# Reading a nanobody interface on an anti-anti-sigma factor

The surface covered by this nanobody combined a short β-strand, the loops on either side of it and a largely hydrophobic helical face. It belonged to an anti-anti-sigma factor from Bacillaceae, possibly one domain of the full protein. All structures and changes in binding described here were computed, and none was checked by measurement.

Target sequence: MSLTVNKKVKGKTLILKVKGVLDISTVHVIASYLKEIDHIETLIFDLSDLELIDSTGIGTILNAIYLSQEKHISN

Starting nanobody: QVKLEESGGGSVQTGGSLRLTCAASGRIDDNYIVGWFRQAPGKEREFVSGIVLINNVAGYADSVKGRFTISRDNAKNTVDLQMNSLKPEDTAIYYCAAFNTKDIDLSKPDQIYWGQGTQVTVSS

Structure prediction before any mutation:
Amino acid sequence: MSLTVNKKVKGKTLILKVKGVLDISTVHVIASYLKEIDHIETLIFDLSDLELIDSTGIGTILNAIYLSQEKHISN
Amino acid sequence: QVKLEESGGGSVQTGGSLRLTCAASGRIDDNYIVGWFRQAPGKEREFVSGIVLINNVAGYADSVKGRFTISRDNAKNTVDLQMNSLKPEDTAIYYCAAFNTKDIDLSKPDQIYWGQGTQVTVSS
């Protein structure tokens, strides 16, 4: 099972098109893009070609949202 | 703006079943993931299940896999969690959450919509 992620940056928008299986063995691909979101204002996950996701995969997507909230909430 | 309301919580014996419903009062389109989270006393809120609305791909925490089923009813604008074979360790407040995957505004903190929670208690 494999994952393909197509990254596009348009201005301050990061678009990640995710195809295939997003699980514990593939989430690291997404995580690497999320490390560099300080200069991004808008994040888009295009999940229309997603075939399978597990709890780790959902957690990775939620982590992008939680990282934004941590930046605005944490001291 | 999306407002979420959970229903279906209650008390049940070990091995029993409950069905939770997350009703949305705003528009939830295919760009959302809707999920269920739970928080037991003294523990952090943890992921239970989620459904990707664009294609109905569902995911589950390992602790509930095979026992819980998440589903969507487009006509009612609801997402349900069928909980079977309940165990005392499933006792928690269950929260519905919705988040947009196509327009995550990283400059704003209000990007996850949460319900108020519904108590589920599983007794031996």

Numbering is sequential along each chain and follows no antibody scheme. The binder's CDR3 ran beside the target's strand, where its Thr101 and Ile104 made backbone hydrogen bonds with target Phe45 and Leu43. CDR2 covered the target loop from Leu47 to Ile53, while CDR1, CDR3 and framework side chains met target Ile58, Ile61, Leu62 and Ile65. Each trial mutated the current lead, meaning the best binder up to that point.

## Trial 1: D105R

The binder's Asp105, in CDR3, only grazed target Glu41 and Ser68. With D105R, predicted binding improved, and the variant became the current lead.

Arg105 likewise just brushed Glu41, and the binder's Phe99 gained contact with target Ile61. No salt bridge appeared, so the benefit may have come from replacing a negative charge near a glutamate with a positive one.

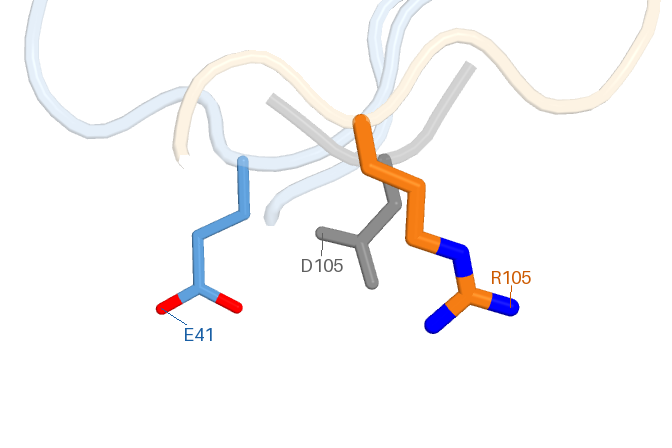
D105R beside target Glu41, with the old side chain gray, the new one orange and target residues blue. The close-ups each come from a single predicted structure, whose polar contacts are dashed; the text follows the consensus of the predictions, so the two can differ.

## Trial 2: K102R

Lys102 of CDR3 rested against Ile44 on the target's strand. K102R yielded a binder expected to grip about as firmly as the current lead, and it was not kept.

Arg102 retained that contact and formed a salt bridge with target Asp46, while the binder's Gln111 hydrogen-bonded to target Ser68. Lysine was already positive, which may explain why the bridge added little.

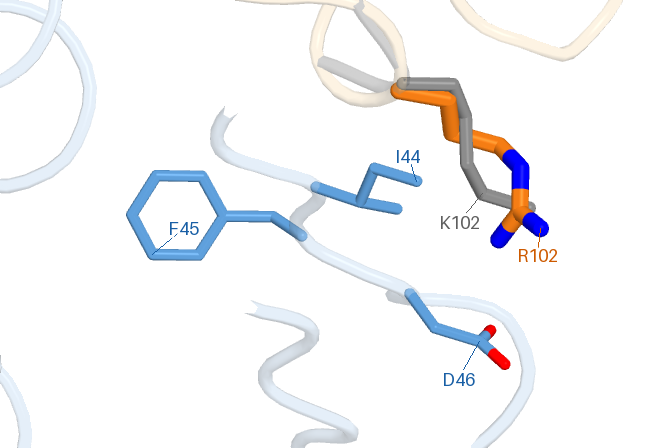
K102R with target Ile44, Phe45 and Asp46.

## Trial 3: F99Y

Phe99 of CDR3 lay against the target's helical residues Ile61, Leu62 and Ile65. For F99Y, modelled binding deteriorated relative to the current lead.

Tyr99 kept Leu62 and Ile65 but lost Ile61. Its hydroxyl found no hydrogen-bond partner on the target and probably suited this nonpolar patch poorly.

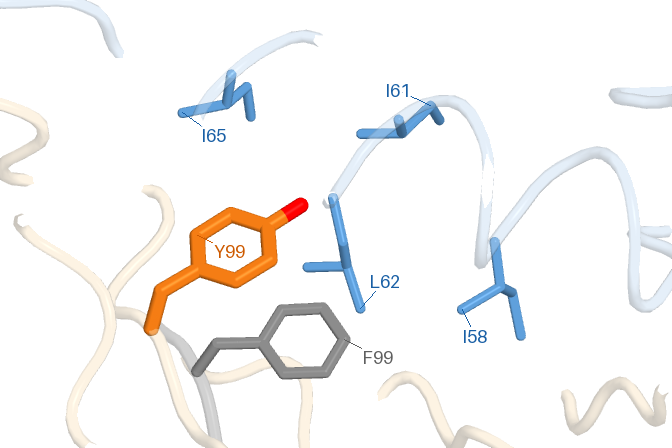
F99Y with target Ile58, Ile61, Leu62 and Ile65.

## Trial 4: I104L

Ile104 of CDR3 paired its backbone with target Leu43 and set its side chain against Leu43, Phe45 and Ile65. The I104L variant's affinity was estimated to be lower than the current lead's.

Leu104 kept the same partners, but elsewhere the binder's Val57 lost target Leu50 and its Phe99 lost Ile61. The local contacts did not explain the drop, although isoleucine's shape may have fitted better between strand and helix.

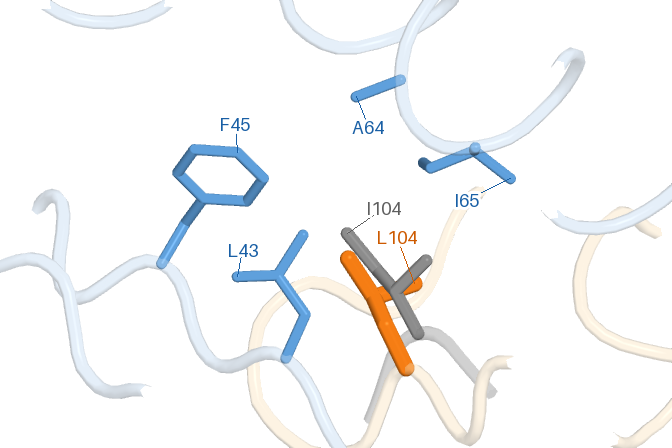
I104L with target Leu43, Phe45, Ala64 and Ile65.

## Trial 5: V52I/T101A/I104E

Val52 of CDR2 touched target Leu47, while Thr101 and Ile104 held the target's strand through their backbones. Upon V52I/T101A/I104E, the complex was predicted to form far less readily.

The variant could not be placed reliably on the target, so its contacts were unknown. Putting a charged glutamate into Ile104's hydrophobic site was a plausible cause, but the mutations were not separated.

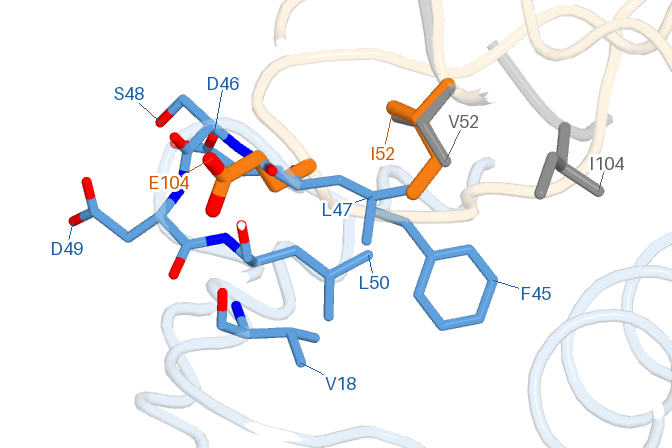
I104E and V52I, with the variant overlaid on the earlier design's pose, near target Phe45, Asp46, Leu47 and Leu50.

## Trial 6: K108R/P109S/D110Y

These CDR3 residues sat at the rim, Lys108 and Pro109 skimming target Ser68 and Gln69, and Asp110 skimming Gln69. With K108R/P109S/D110Y, computed binding weakened.

Arg108 and Ser109 made no lasting contact. Tyr110 met target Ile65 and bonded through its backbone to Gln69, and the binder's Thr101 added a hydrogen bond to the Phe45 backbone. These gains did not account for the decline; losing proline may have loosened the loop.

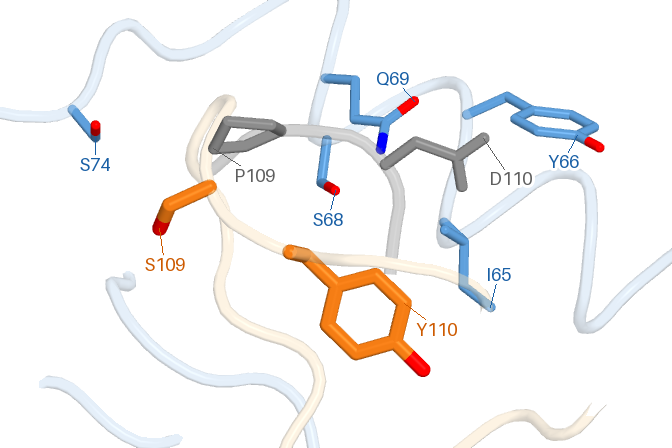
P109S and D110Y near target Ile65, Tyr66, Ser68 and Gln69.

## Trial 7: I54V/K102R

Ile54 of CDR2 lay against target Leu47 and Ser48, and Lys102 against Ile44. I54V/K102R gave a binder predicted to hold about as firmly as the current lead, which stayed in place.

Val54 kept both partners and Arg102 again bridged to Asp46, though Phe99 lost Ile61. Since K102R alone had been neutral, isoleucine's extra carbon seemed dispensable.

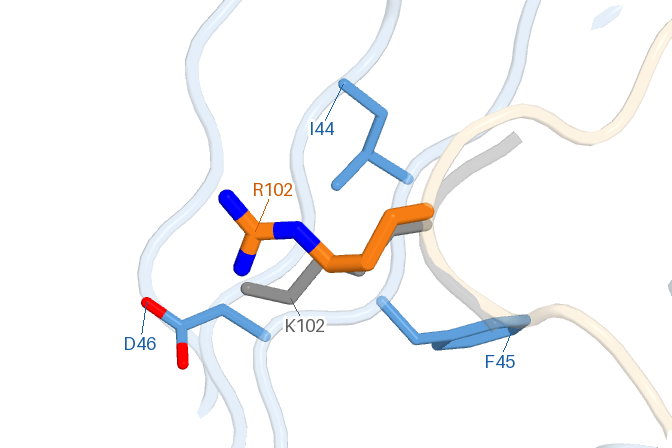
K102R beside target Ile44, Phe45 and Asp46.

## Trial 8: I54V/F99W/K102R

This trial combined the previous pair with a change at Phe99, the ring facing target Ile61, Leu62 and Ile65. For I54V/F99W/K102R, modelled binding improved, and all three mutations entered the current lead.

Trp99 spanned target Ile58, Leu62 and Ile65, Val54 kept its partners, and Arg102 both leaned on Asp46 and formed the salt bridge. Comparison with trial 7 credited the gain to tryptophan in this background. Its broad ring probably covered more of the hydrophobic helix without presenting tyrosine's hydroxyl.

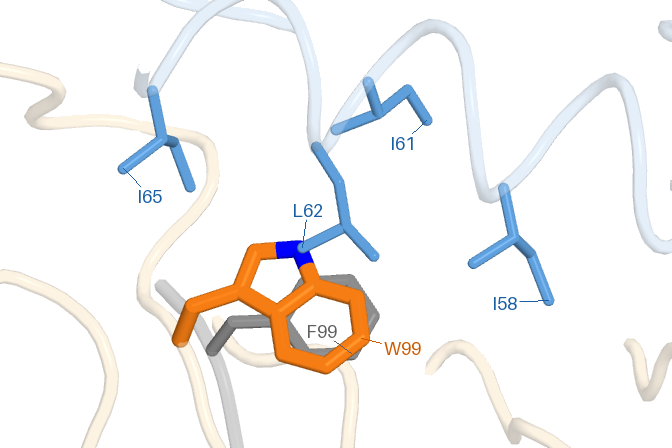
F99W with target Ile58, Ile61, Leu62 and Ile65.

## Trial 9: V54L/T101L/D103L

Val54 touched target Leu47 and Ser48, Thr101 paired with Phe45, and Asp103 of CDR3 grazed Thr42 and Leu43. The V54L/T101L/D103L variant's estimated affinity was far below the current lead's.

Leu101 kept the backbone bond and pressed against Phe45 and Leu47, while Leu103 stayed peripheral. The binder's Leu54 and Ile33 both lost Leu47, and Arg102 lost its salt bridge. Despite new contacts at the rim, the added bulk may have displaced neighbours around Leu47.

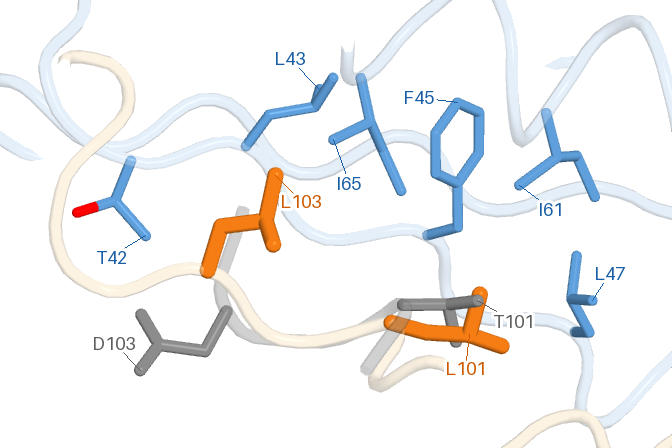
T101L and D103L with target Thr42, Leu43, Phe45 and Leu47.

## Trial 10: G59A/W99I/R102Q

Gly59 of CDR2 lay just within reach of target Ile53 and Ile58, Trp99 covered the helix, and Arg102 engaged Ile44 and Asp46. Upon G59A/W99I/R102Q, the modelled complex formed much less readily.

Ala59 met target Ile53 and Asp54, Ile99 reached only Ile65, and Gln102 exchanged the salt bridge for a hydrogen bond to the Phe45 backbone. CDR2 also lost contact with target Leu47 and Leu50. Reduced helix coverage probably contributed, though no mutation was isolated.

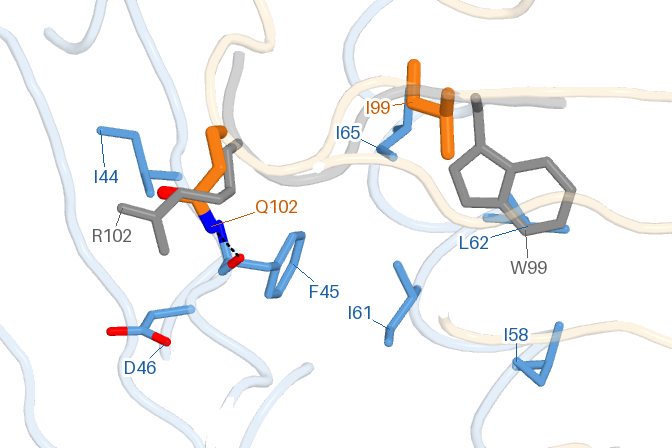
R102Q and W99I with target Ile44, Phe45, Asp46, Ile58, Leu62 and Ile65.

## Trial 11: S107G/K108R

In the current lead, neither Ser107 nor Lys108 of CDR3 made consistent contact with the target. With S107G/K108R, predicted binding improved, and both mutations were carried forward.

Gly107 formed a backbone-to-backbone hydrogen bond with target Ser68, and Arg108 brushed Ser68 and Gln69. The binder's Leu106 gained target Lys71, and the Gln111 backbone bonded to Gln69. Glycine's flexibility may have let the loop settle against the helix end, although arginine's share remained unknown.

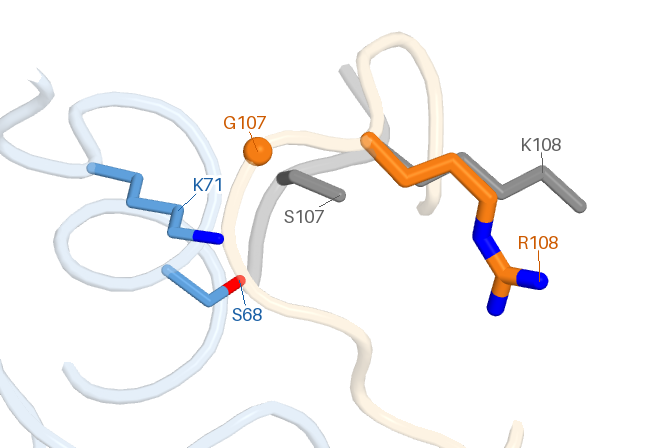
S107G and K108R near target Ser68 and Lys71.

## Trial 12: G59L/W99V/R102Y

Gly59 still skirted target Ile53 and Ile58, Trp99 lay across Ile58, Leu62 and Ile65, and Arg102 bridged to Asp46. G59L/W99V/R102Y yielded a binder expected to grip far less firmly than the current lead.

Leu59 contacted target Ile53, Asp54 and Ile58, and Tyr102 replaced the salt bridge with a hydrogen bond. Val99 retained only Ile65, and the binder's Ile33 and Phe37 lost Ile61 and Leu62. As in trial 10, the helix appeared less well covered, and the blame could not be divided.

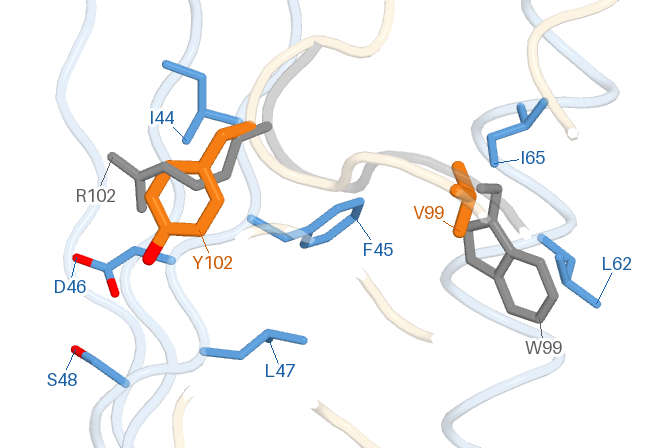
R102Y and W99V with target Ile44, Asp46, Leu62 and Ile65.

## Trial 13: G50L

Gly50 of CDR2 made only glancing contact with target Ile58. For G50L, computed binding deteriorated sharply relative to the current lead.

Leu50 pressed against Ile58, but the binder's Trp99 lost that residue, its Ile33 lost Ile61 and its Val57 lost Ile53. This single mutation suggested that glycine left room the target needed, and that filling it pushed other contacts apart.

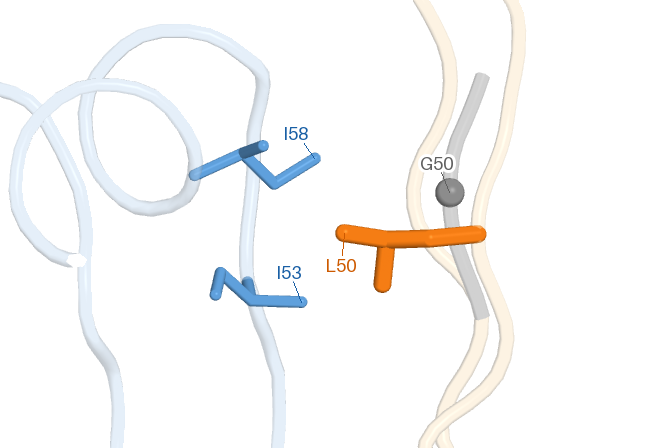
G50L with target Ile53 and Ile58.

## Trial 14: G59E/T101H/I104V

Gly59 sat near target Ile53 and Ile58, Thr101 paired with Phe45, and Ile104 touched Leu43, Phe45 and Ile65. The G59E/T101H/I104V variant's affinity was estimated to be far lower than the current lead's.

Glu59 met target Asp54, Ser55 and Ile58, His101 reached Leu47, and Val104 lost Phe45. Backbone pairing survived, but CDR2 lost contacts with target Ser48, Leu50 and Glu51. Charge repulsion at Asp54, crowding near Leu47 and an underfilled site at binder position 104 were all possible causes.

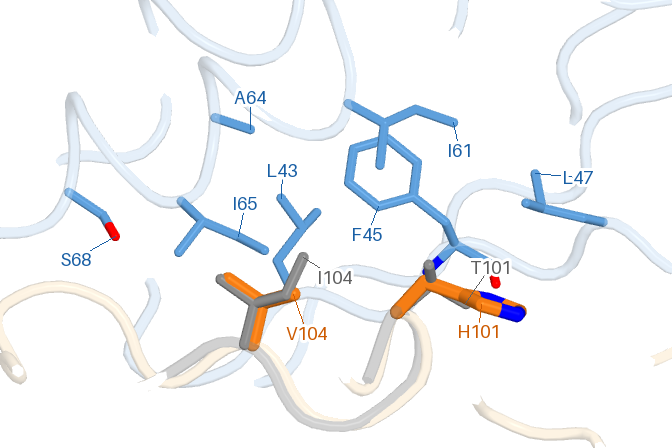
I104V and T101H with target Leu43, Phe45, Leu47 and Ile65.

## Trial 15: G50N/R102Y

Gly50 lay close to target Ile58, and Arg102 engaged Ile44 and Asp46. Upon G50N/R102Y, the complex was predicted to form far less readily.

Tyr102 hydrogen-bonded to Asp46 and the Leu47 backbone, without a salt bridge. Asn50 contacted Ile58, and again Ile33 lost Ile61 and Val57 lost Ile53. The resemblance to G50L suggested crowding by polar and nonpolar side chains alike, though Tyr102 may have contributed.

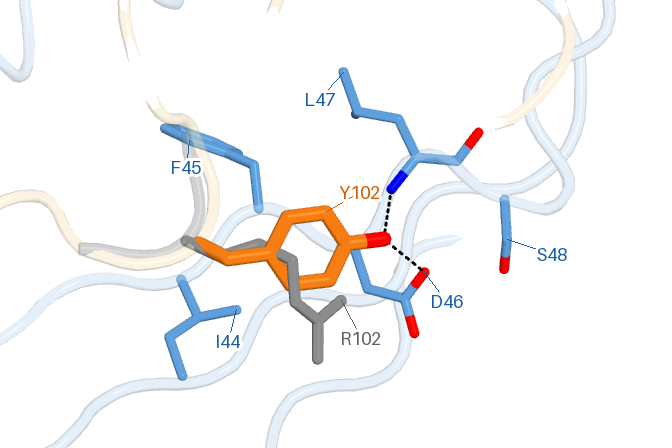
R102Y with target Ile44, Phe45, Asp46, Leu47 and Ser48.

## Trial 16: D103Y/G107H/P109I

In CDR3, Asp103 grazed target Leu43, Gly107 bonded to the Ser68 backbone, and Pro109 grazed Gln69. With D103Y/G107H/P109I, modelled binding weakened greatly.

Tyr103 stayed peripheral, Ile109 rested on Gln69, and His107 met target Glu41 without the Ser68 bond. The Leu106 and Gln111 contacts gained in trial 11 also vanished. Replacing both glycine and proline probably reshaped the loop.

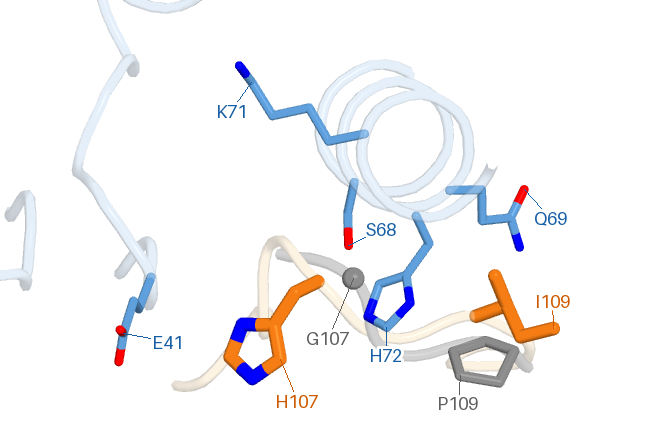
G107H and P109I near target Glu41, Ser68, Gln69 and Lys71.

## The resulting design

The best design overall came from trial 11 and carried I54V/F99W/K102R/D105R/S107G/K108R. It was predicted to bind far better than the starting nanobody, with a confidently modelled interface.

Final nanobody: QVKLEESGGGSVQTGGSLRLTCAASGRIDDNYIVGWFRQAPGKEREFVSGIVLVNNVAGYADSVKGRFTISRDNAKNTVDLQMNSLKPEDTAIYYCAAWNTRDIRLGRPDQIYWGQGTQVTVSS

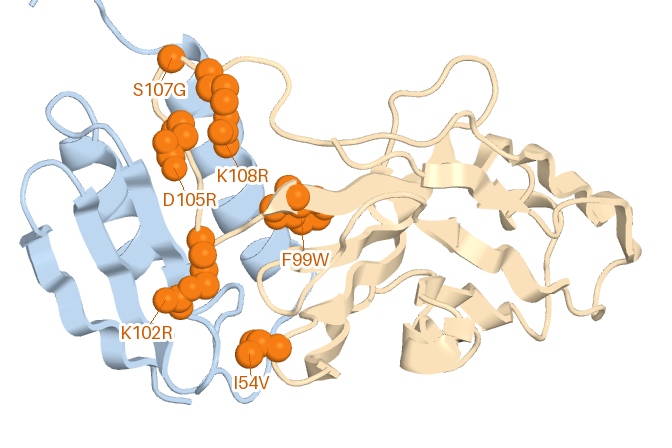
The whole final complex, with the target pale blue, the binder pale orange and side chains that differ from the start as orange spheres.

## What this target wants from a binder

The predictions favored a CDR3 whose backbone paired with target Glu41, Leu43 and Phe45 through binder positions 106, 104 and 101. Isoleucine suited position 104, between strand and helix, and tryptophan at 99 best covered target Ile58, Leu62 and Ile65. The binder's Ile33, Phe37, Phe47, Val52, Val57, Leu106 and Ile112 completed the hydrophobic surface, and its Asn55 bonded to the target's loop backbone.

At the edges, the models preferred arginine to aspartate at binder position 105 and accepted lysine or arginine at 102 and valine or isoleucine at 54. They also favored Gly107 together with Arg108.

The clearest predicted liabilities were filling the space at Gly50, tyrosine at 99 and leucine at 104. Evidence from combined mutations also argued against small aliphatic residues at 99, charge at 104, bulk at 101, and replacing Gly59, Gly107 or Pro109. New contacts often accompanied weaker predicted binding, so the models favored keeping the existing fit over simply adding bulk.